Side-chain edits in a minibinder against a GNAT family N-acetyltransferase

The target is a GNAT family N-acetyltransferase from Pseudomonadota.

Target sequence: MEISLKVVDKSDWEEVVDLELHQEQSQYVASNAYSLAEAAYFDSCVPQAIYMGDKIAGFSMYECLEDQGKKGEYSLNRLMVDKNYQGKGVGRKALNSLITEISEKEGFRRLTICYKPENEVAGKFYKSVGFQEIGVDEDGEMIAEIKI

Starting minibinder sequence: FPMTPANRERLFLAQFAFSLIAASAKRKDPGAQLELVLIPAKDKKGRETFRAQANIRYSDGRVKVIKIA

This is the structural model for those sequences.
């Protein structure tokens, strides 16, 4: 199985908007349309379609935090896999590709992700690819990081 | 909800996201009818805000609710 990441553009934004999660998952994740609106408005956001071959299987978005005074720091804001592509390792391969892409940026210092502490599945998943949990923030979100 | 700077930005983004959803839905089903619905809510610090969703009724009578924010 091959996956690739491509910045969303005019050729694939509609298909990205149409990606679906199972209904029970959708209540925990902002829509891809909202993420694309953020990316259209904020230059620091990098929205990417996750391709499995020629098919779009998911979506991710990361943010460069330089405008917040955090040079070399990035956050992974969104990662989702379409319900029809789940259970095939797409999410893990995409996450590993994202970590590689971001960590190879010149001046890279830190990549963070946030999730609900009670979401043990997400926590185990992110730890398995190298994130280390550093604590719960004031908004009740677990923060995990990869840093140099 | 009050029109704080944060709620104004959130509403702008929700409206933009809604327009993307509507464009995609209508391209596939020109008879689709869509509605943006704002639901009062509070953020993590107790400040008044909203959730947003798109309600879609397709020409064949199917309905779908998409959470926006």
């Amino acid at each position: 199985m091959e996956i690739s990441l491509k910045v969303v553009d005019k050729s694939d934004w509609e298909e990205v908007v149409d990606l679906e999660l199972h209904q029970e998952q959708s209540q925990y994740v902002a829509s891809n349309a909202y993420s694309l609106a953020e990316a259209a408005y904020f230059d620091s956001c990098v929205p990417q379609a996750i391709y499995m071959g020629d098919k779009i299987a998911g979506f991710s978005m990361y943010e460069c935090l330089e405008d917040q005074g955090k040079k070399g720091e990035y956050s992974l804001n969104r990662l989702m896999v379409d319900k029809n592509y789940q259970g095939k390792g797409v999410g893990r391969k995409a996450l590993n590709s994202l970590i590689t892409e971001i960590s190879e940026k010149e001046g890279f210092r830190r990549l963070t992700i946030c999730y609900k502490p009670e979401n043990e599945v997400a926590g185990k998943f992110y730890k398995s690819v190298g994130f280390q949990e550093i604590g719960v923030d004031e908004d009740g979100e677990m923060i995990a990081e990869i840093k140099i | 909800f009050p029109m704080t700077p944060a709620n104004r930005e959130r509403l702008f983004l929700a409206q933009f996201a809604f327009s993307l959803i509507a464009a995609s839905a209508k391209r596939k089903d020109p008879g689709a009818q869509l509605e943006l619905v704002l639901i009062p809510a509070k953020d993590k610090k107790g400040r008044e805000t909203f959730r947003a969703q798109a309600n879609i009724r397709y020409s064949d009578g199917r309905v779908k609710v998409i959470k926006i924010a």

All structures and binding outcomes described here are in silico predictions rather than measurements.

The starting sequence serves as the working design, and the first edit is Ala17Gly, at a position in the binder's helix that rests against target Ala33 and Tyr34. The result is a poorer predicted binder. Glycine only grazes these residues and target Ala37, so the lost methyl group probably supplies useful packing, and may also steady the helix.

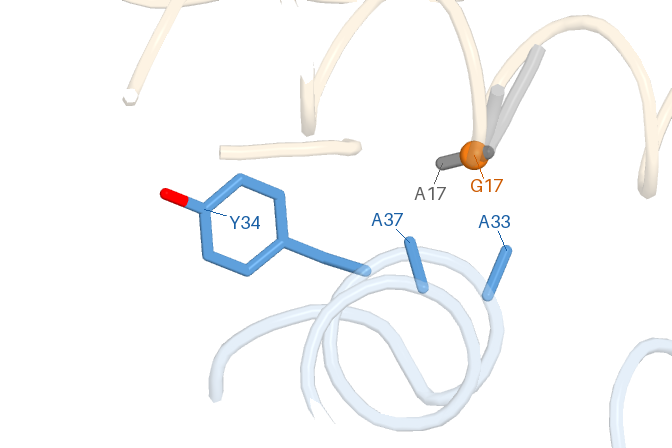
Ala17Gly, with the old side chain in gray, the new residue in orange, and target Ala33, Tyr34 and Ala37 in blue. The close-ups each come from a single predicted structure, whose polar contacts are dashed; some don't hold up in repeat predictions, and the text doesn't count them.

Leu20Tyr changes a helix residue that lies against target Trp13 and Ala33. This design ranks far lower. Tyrosine keeps both partners and adds target Leu36 and Ala37, so more contact is no guarantee of a better fit. Its rigid ring and polar hydroxyl may be hard to accommodate on this hydrophobic patch.

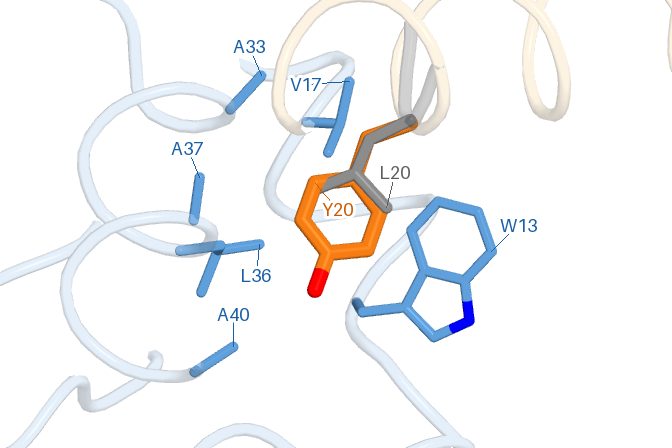
Leu20Tyr among target Trp13, Val17, Ala33, Leu36, Ala37 and Ala40.

The next design combines Glu9Gln and Arg27Gln in the helix with Lys64Ile in the third strand. Binder Glu9 skims target Tyr41 and Phe42, while Arg27 and Lys64 form salt bridges with target Glu14 and Glu20, respectively. It is a much poorer predicted binder. Both bridges disappear, which is the likeliest cause, although the three edits cannot be separated.

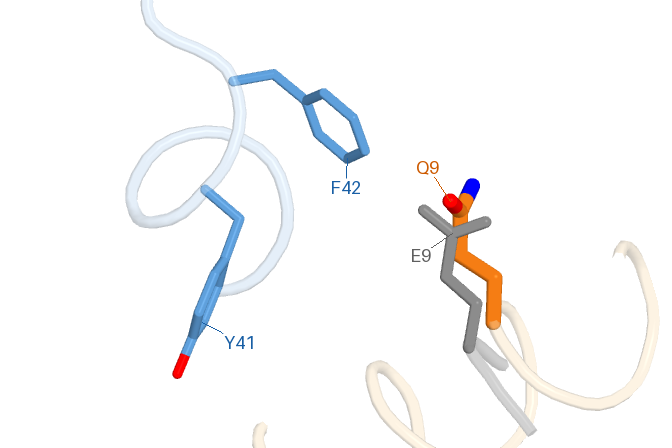
Glu9Gln beside target Tyr41 and Phe42.

Leu13Phe, Ser24Ala and Lys67Arg come together. In the helix, Leu13 contacts target Tyr34, Ala37 and Glu38, and Ser24 touches target Glu14 and hydrogen bonds to Asp18; in the third strand, Lys67 meets target Gln27. The ranking is essentially unchanged, and the edits are not kept. Phe13 extends to target Tyr41 and Phe42, Ala24 trades the hydrogen bond for contact with target Val17, and Arg67 hydrogen bonds to the Gln27 backbone. Gains and losses may cancel.

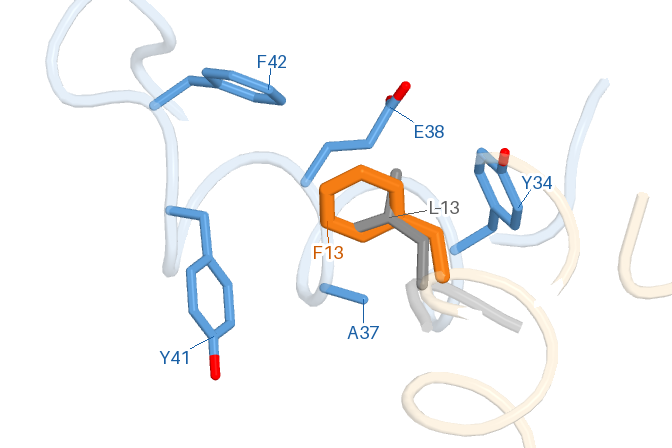
Leu13Phe with target Tyr34, Ala37, Glu38, Tyr41 and Phe42.

Lys67Pro alone replaces the strand lysine that leans on target Gln27. This is a better predicted binder and becomes the working design. Proline only brushes target Ser26 and Ser31, and binder Phe16 gains a contact with target Tyr41 that also appears in designs that do not improve. The contacts thus explain little; proline may help by restricting the backbone next to binder Ile68, which hydrogen bonds to target Ser31.

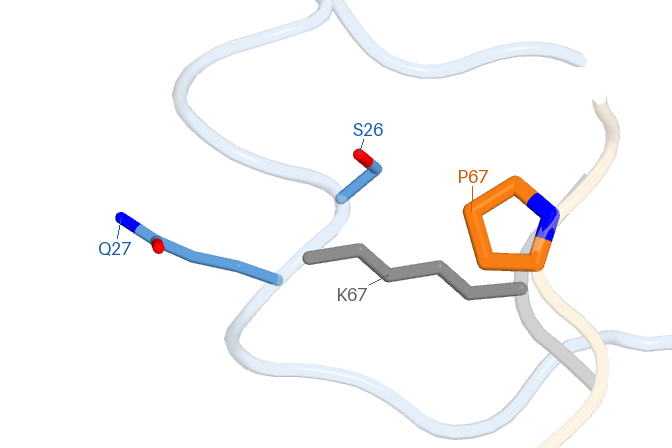
Lys67Pro near target Ser26 and Gln27.

Arg10Gln, Leu13Glu and Leu20Val all fall in the helix. Arg10 lightly touches target Tyr34, Leu13 now sits against target Tyr34, Ala37, Glu38 and Phe42, and Leu20 meets target Trp13 and Ala33. The design ranks far lower and cannot be placed reliably on the target. A carboxylate in a largely hydrophobic site beside Glu38 is a plausible cause, though the other edits may contribute.

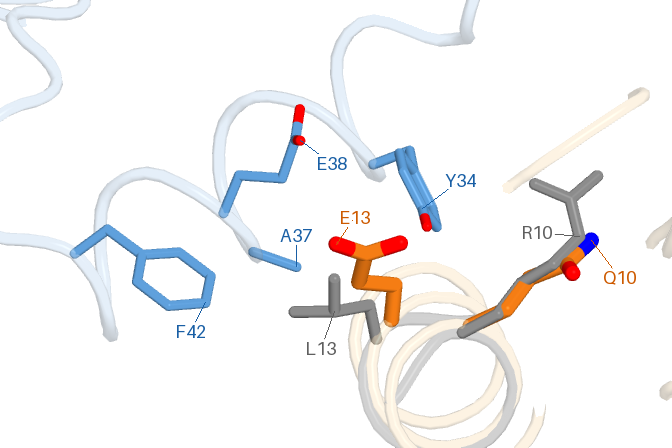
Leu13Glu and Arg10Gln, laid onto the earlier design's pose, with target Tyr34, Ala37, Glu38 and Phe42.

Ala17Lys puts a long, charged side chain where alanine meets target Ala33 and Tyr34. It gives a much poorer predicted binder, with no dependable binding geometry. Taken with the glycine result, this suggests a tight space that a methyl group fills and a lysine overflows.

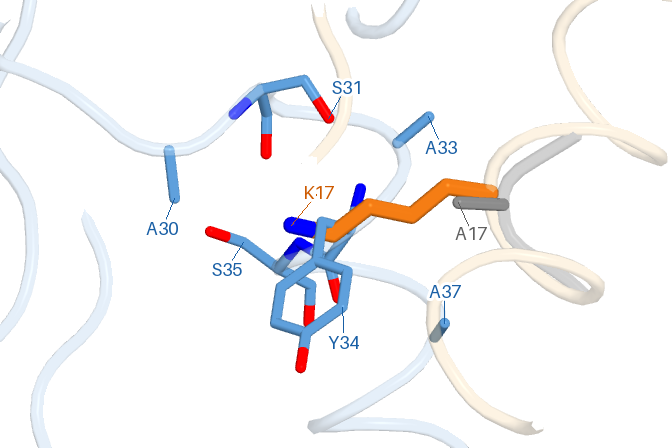
Ala17Lys, laid onto the earlier design's pose, with target residues including Ser31, Ala33, Tyr34 and Ala37.

Arg10Lys exchanges one positive residue for another at the edge of target Tyr34. The design ranks about level with the working design, which stays in place. Lysine makes the same glancing contact, consistent with a peripheral position.

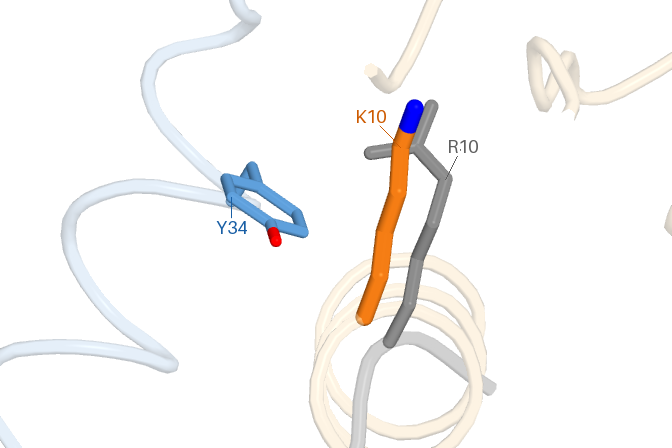
Arg10Lys beside target Tyr34.

Glu9Lys, Ala23Phe and Arg27Tyr are made along the helix. Glu9 grazes target Phe42, Ala23 grazes target Trp13 and Glu14, and Arg27 pairs with that same glutamate. The design ranks far lower. Lys9 and Phe23 press more closely on their neighbours, but Tyr27 makes no lasting contact. Loss of the Glu14 salt bridge again accompanies a large drop, which implicates Arg27 without isolating it.

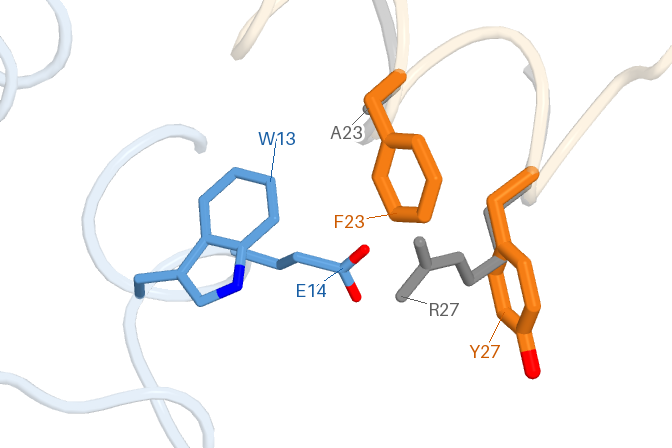
Ala23Phe and Arg27Tyr with target Trp13 and Glu14.

Phe16Val shrinks a helix residue that covers target Ala37, Ala40 and Tyr41. The design ranks higher, and the edit joins Lys67Pro in the working design. Valine retains Ala37 and Tyr41 while giving up Ala40. A compact hydrophobic group may let the helix settle more comfortably, though the contacts alone do not show why.

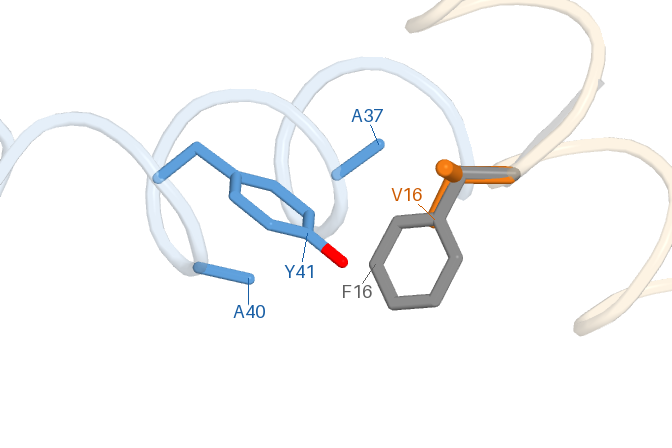
Phe16Val facing target Ala37, Ala40 and Tyr41.

Arg10Lys is now made in this new background, where the arginine still skims target Tyr34. Predicted binding is about the same, and the edit is not retained. Lysine again makes only slight contact, so either side chain seems adequate.

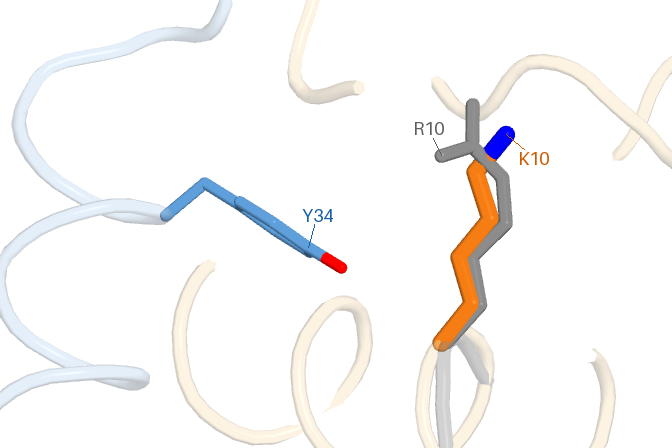
Arg10Lys next to target Tyr34.

Phe12Ile, Ala23Asn and Ile68His span the helix and third strand. Phe12 lies on target Tyr41, Ala23 brushes target Trp13 and Glu14, and Ile68 rests on target Tyr34 while its backbone hydrogen bonds to Ser31. This is a much poorer predicted binder. His68 preserves the backbone bonds but contacts target Val29 and Ala30 instead, and binder Ala69 also leaves Tyr34. Ile12 loses Tyr41, and binder Leu13 loses target Phe42. Reduced cover of these aromatic rings probably accounts for much of the decline.

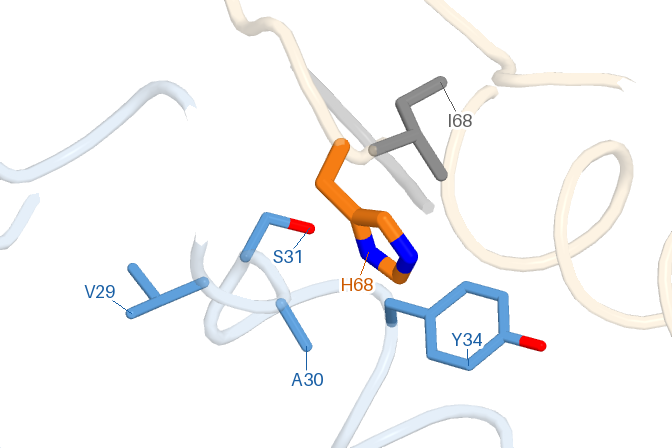
Ile68His with target Val29, Ala30, Ser31 and Tyr34.

Another design joins Phe12Ile with Ala17Val and Pro67Leu. Phe12 contacts target Tyr41, Ala17 contacts target Ala33 and Tyr34, and Pro67 lies at the fringe of target Ser26 and Ser31. It ranks far lower, and no trustworthy placement emerges. Crowding by branched valine would fit the other results at position 17, but losing the aromatic ring or the proline could also matter.

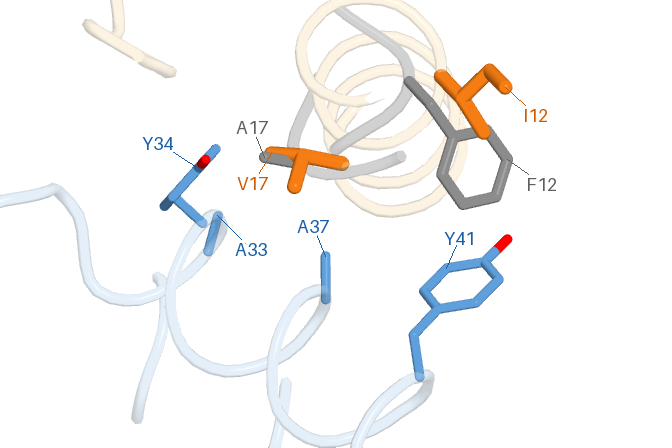
Ala17Val and Phe12Ile, laid onto the earlier design's pose, with target Ala33, Tyr34, Ala37 and Tyr41.

Glu9Ile replaces a helix glutamate that, in the working design, lies against target Phe42. The ranking barely moves, and glutamate stays. Isoleucine has no persistent target contact, suggesting that this position contributes little.

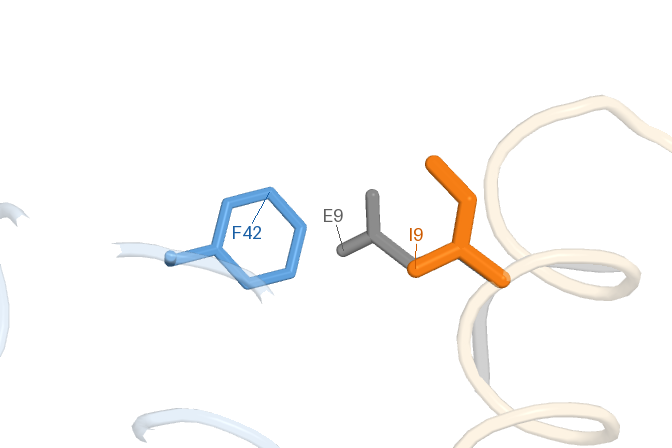
Glu9Ile near target Phe42.

Lys42Arg alters a residue in the binder's first strand that makes no steady contact with the target. It is a comparable predicted binder and is not adopted. Arginine also stays clear of the target and preserves the charge, which probably explains the indifference.

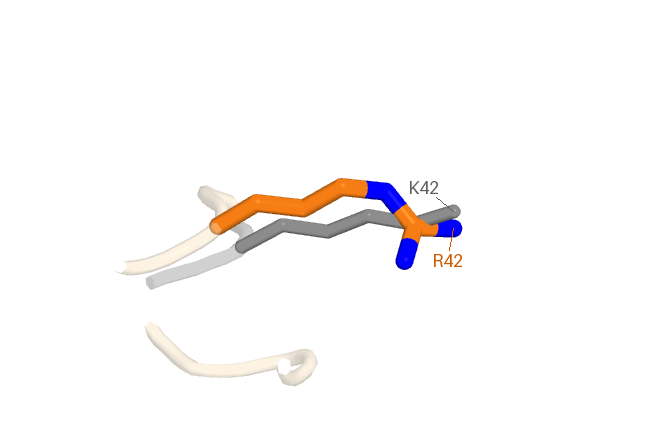
Lys42Arg, with no target residue close enough to be drawn.

Lys42Arg is next combined with Ile66Thr and Ala69Val in the third strand. Of the old residues, only Ala69 consistently touches the target, at Tyr34. The design ranks higher, and all three edits enter the working design. Val69 remains on Tyr34, while Arg42 and Thr66 stay off the interface. Since Lys42Arg alone is neutral, fuller hydrophobic cover of the ring by valine is an attractive explanation, but an indirect effect of threonine, which suits exposed strands, cannot be excluded.

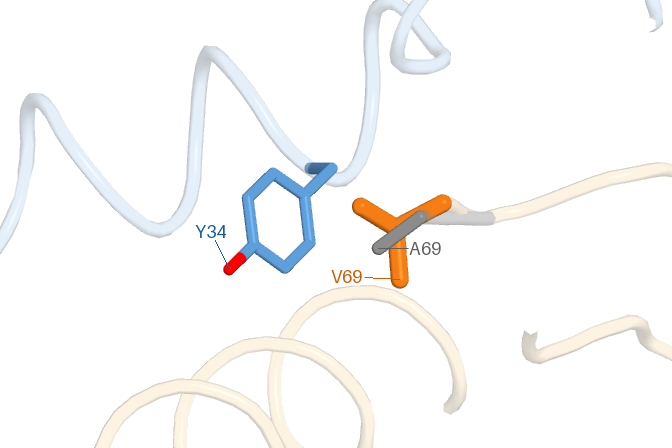
Ala69Val against target Tyr34.

Ala14Leu, Ala17Gly and Lys28Leu return to the helix, where Ala14 grazes target Tyr34, Ala17 sits on target Ala33 and Tyr34, and Lys28 forms a salt bridge with target Asp18. The result is a much poorer predicted binder. Leu14 adds no real packing, Gly17 loosens its contacts, and Leu28 cannot pair with the aspartate. The drop exceeds that of Ala17Gly alone in the starting design, so the lost bridge may add to the cost.

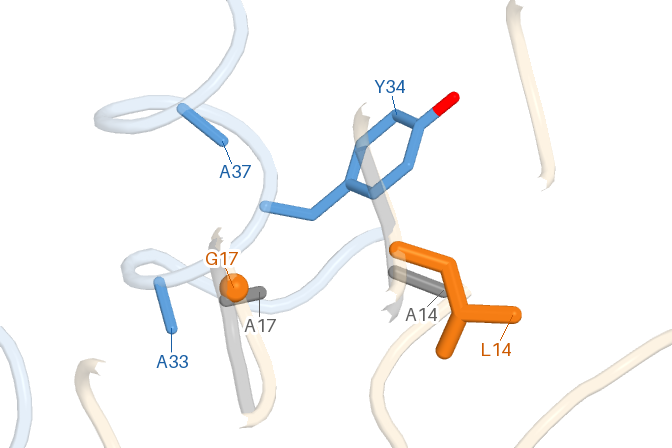
Ala17Gly and Ala14Leu with target Ala33, Tyr34 and Ala37.

Arg10Gln, Leu13Gln and Lys28Leu change, respectively, a light contact with target Tyr34, the packing against target Tyr34, Ala37, Glu38 and Phe42, and the bridge to target Asp18. The design ranks far lower, and its position on the target is uncertain. Both designs with a polar residue at position 13 behave this way, whereas the one with phenylalanine holds its rank. This points to a need for hydrophobicity, although both also carry Arg10Gln and a further edit.

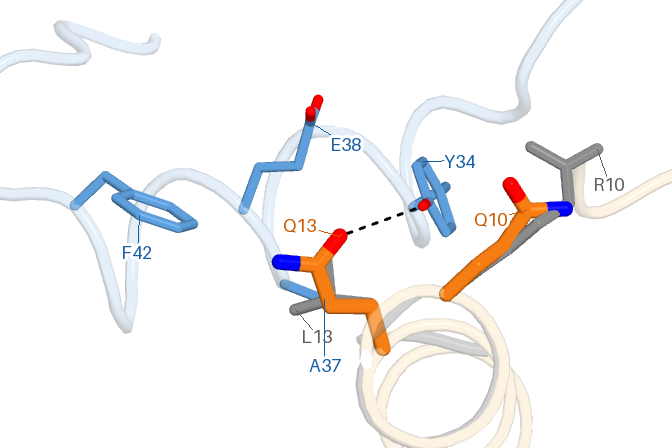
Leu13Gln and Arg10Gln, laid onto the earlier design's pose, with target Tyr34, Ala37, Glu38 and Phe42.

Glu9Arg and Phe12Leu in the helix accompany Lys44Arg in a loop. Glu9 touches target Phe42, Phe12 touches target Tyr41, and Lys44 lies against target Asp139 while pairing with Glu141. This design ranks lower. Arg9 gains a salt bridge to target Glu38, but Leu12 loses Tyr41 and binder Leu13 loses Phe42. Arg44 switches its bridge to target Glu118 and hydrogen bonds to the Asp139 backbone, coming close to the like charge of target Lys116. Lost packing and this repulsion may outweigh the new polar contacts.

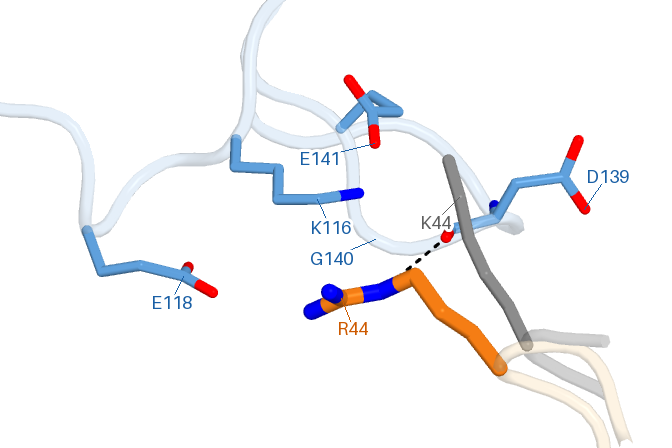
Lys44Arg with target Lys116, Glu118, Asp139, Gly140 and Glu141.

The best design overall carries Phe16Val, Lys42Arg, Ile66Thr, Lys67Pro and Ala69Val. It is a far better predicted binder than the starting design, and its interface is modelled with confidence.

Final sequence: FPMTPANRERLFLAQVAFSLIAASAKRKDPGAQLELVLIPARDKKGRETFRAQANIRYSDGRVKVTPIV

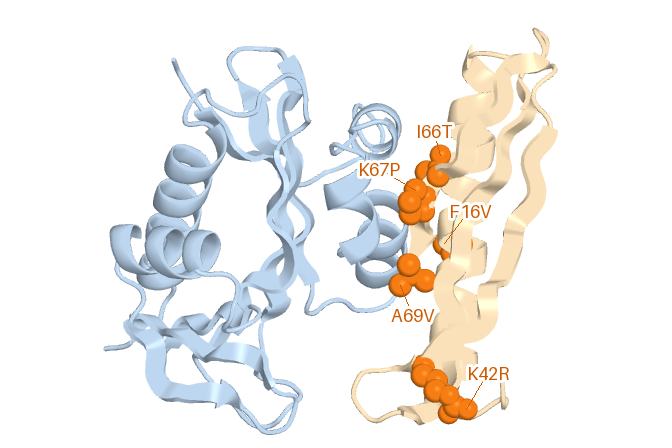
The final complex, with the target in pale blue, the binder in pale orange, and side chains that differ from the start as orange spheres.

The predictions favor a binder helix whose hydrophobic face is closely matched in size to the target. That means alanine at position 17 against target Ala33 and Tyr34, leucine rather than tyrosine at 20 against target Trp13 and Ala33, and valine rather than phenylalanine at 16 against target Ala37 and Tyr41. Combined edits suggest, less directly, keeping phenylalanine at 12 for target Tyr41 and a large hydrophobic residue at 13. In the third strand, the favored arrangement is proline at 67, backbone hydrogen bonds from 68 to target Ser31, and branched hydrophobic residues at 68 and 69 over target Tyr34.

Around this core, the predictions appear to favor positive side chains facing the target's acidic residues, with binder Arg27, Lys28, Lys44 and Lys64 paired to target Glu14, Asp18, Glu141 and Glu20, respectively, although none is tested alone. Binder position 9 tolerates isoleucine, and positions 10 and 42 accept either lysine or arginine. The changes to avoid are shrinking or enlarging residue 17, making residue 13 polar, uncovering the target's aromatic rings, and replacing the salt-bridging residues with neutral ones.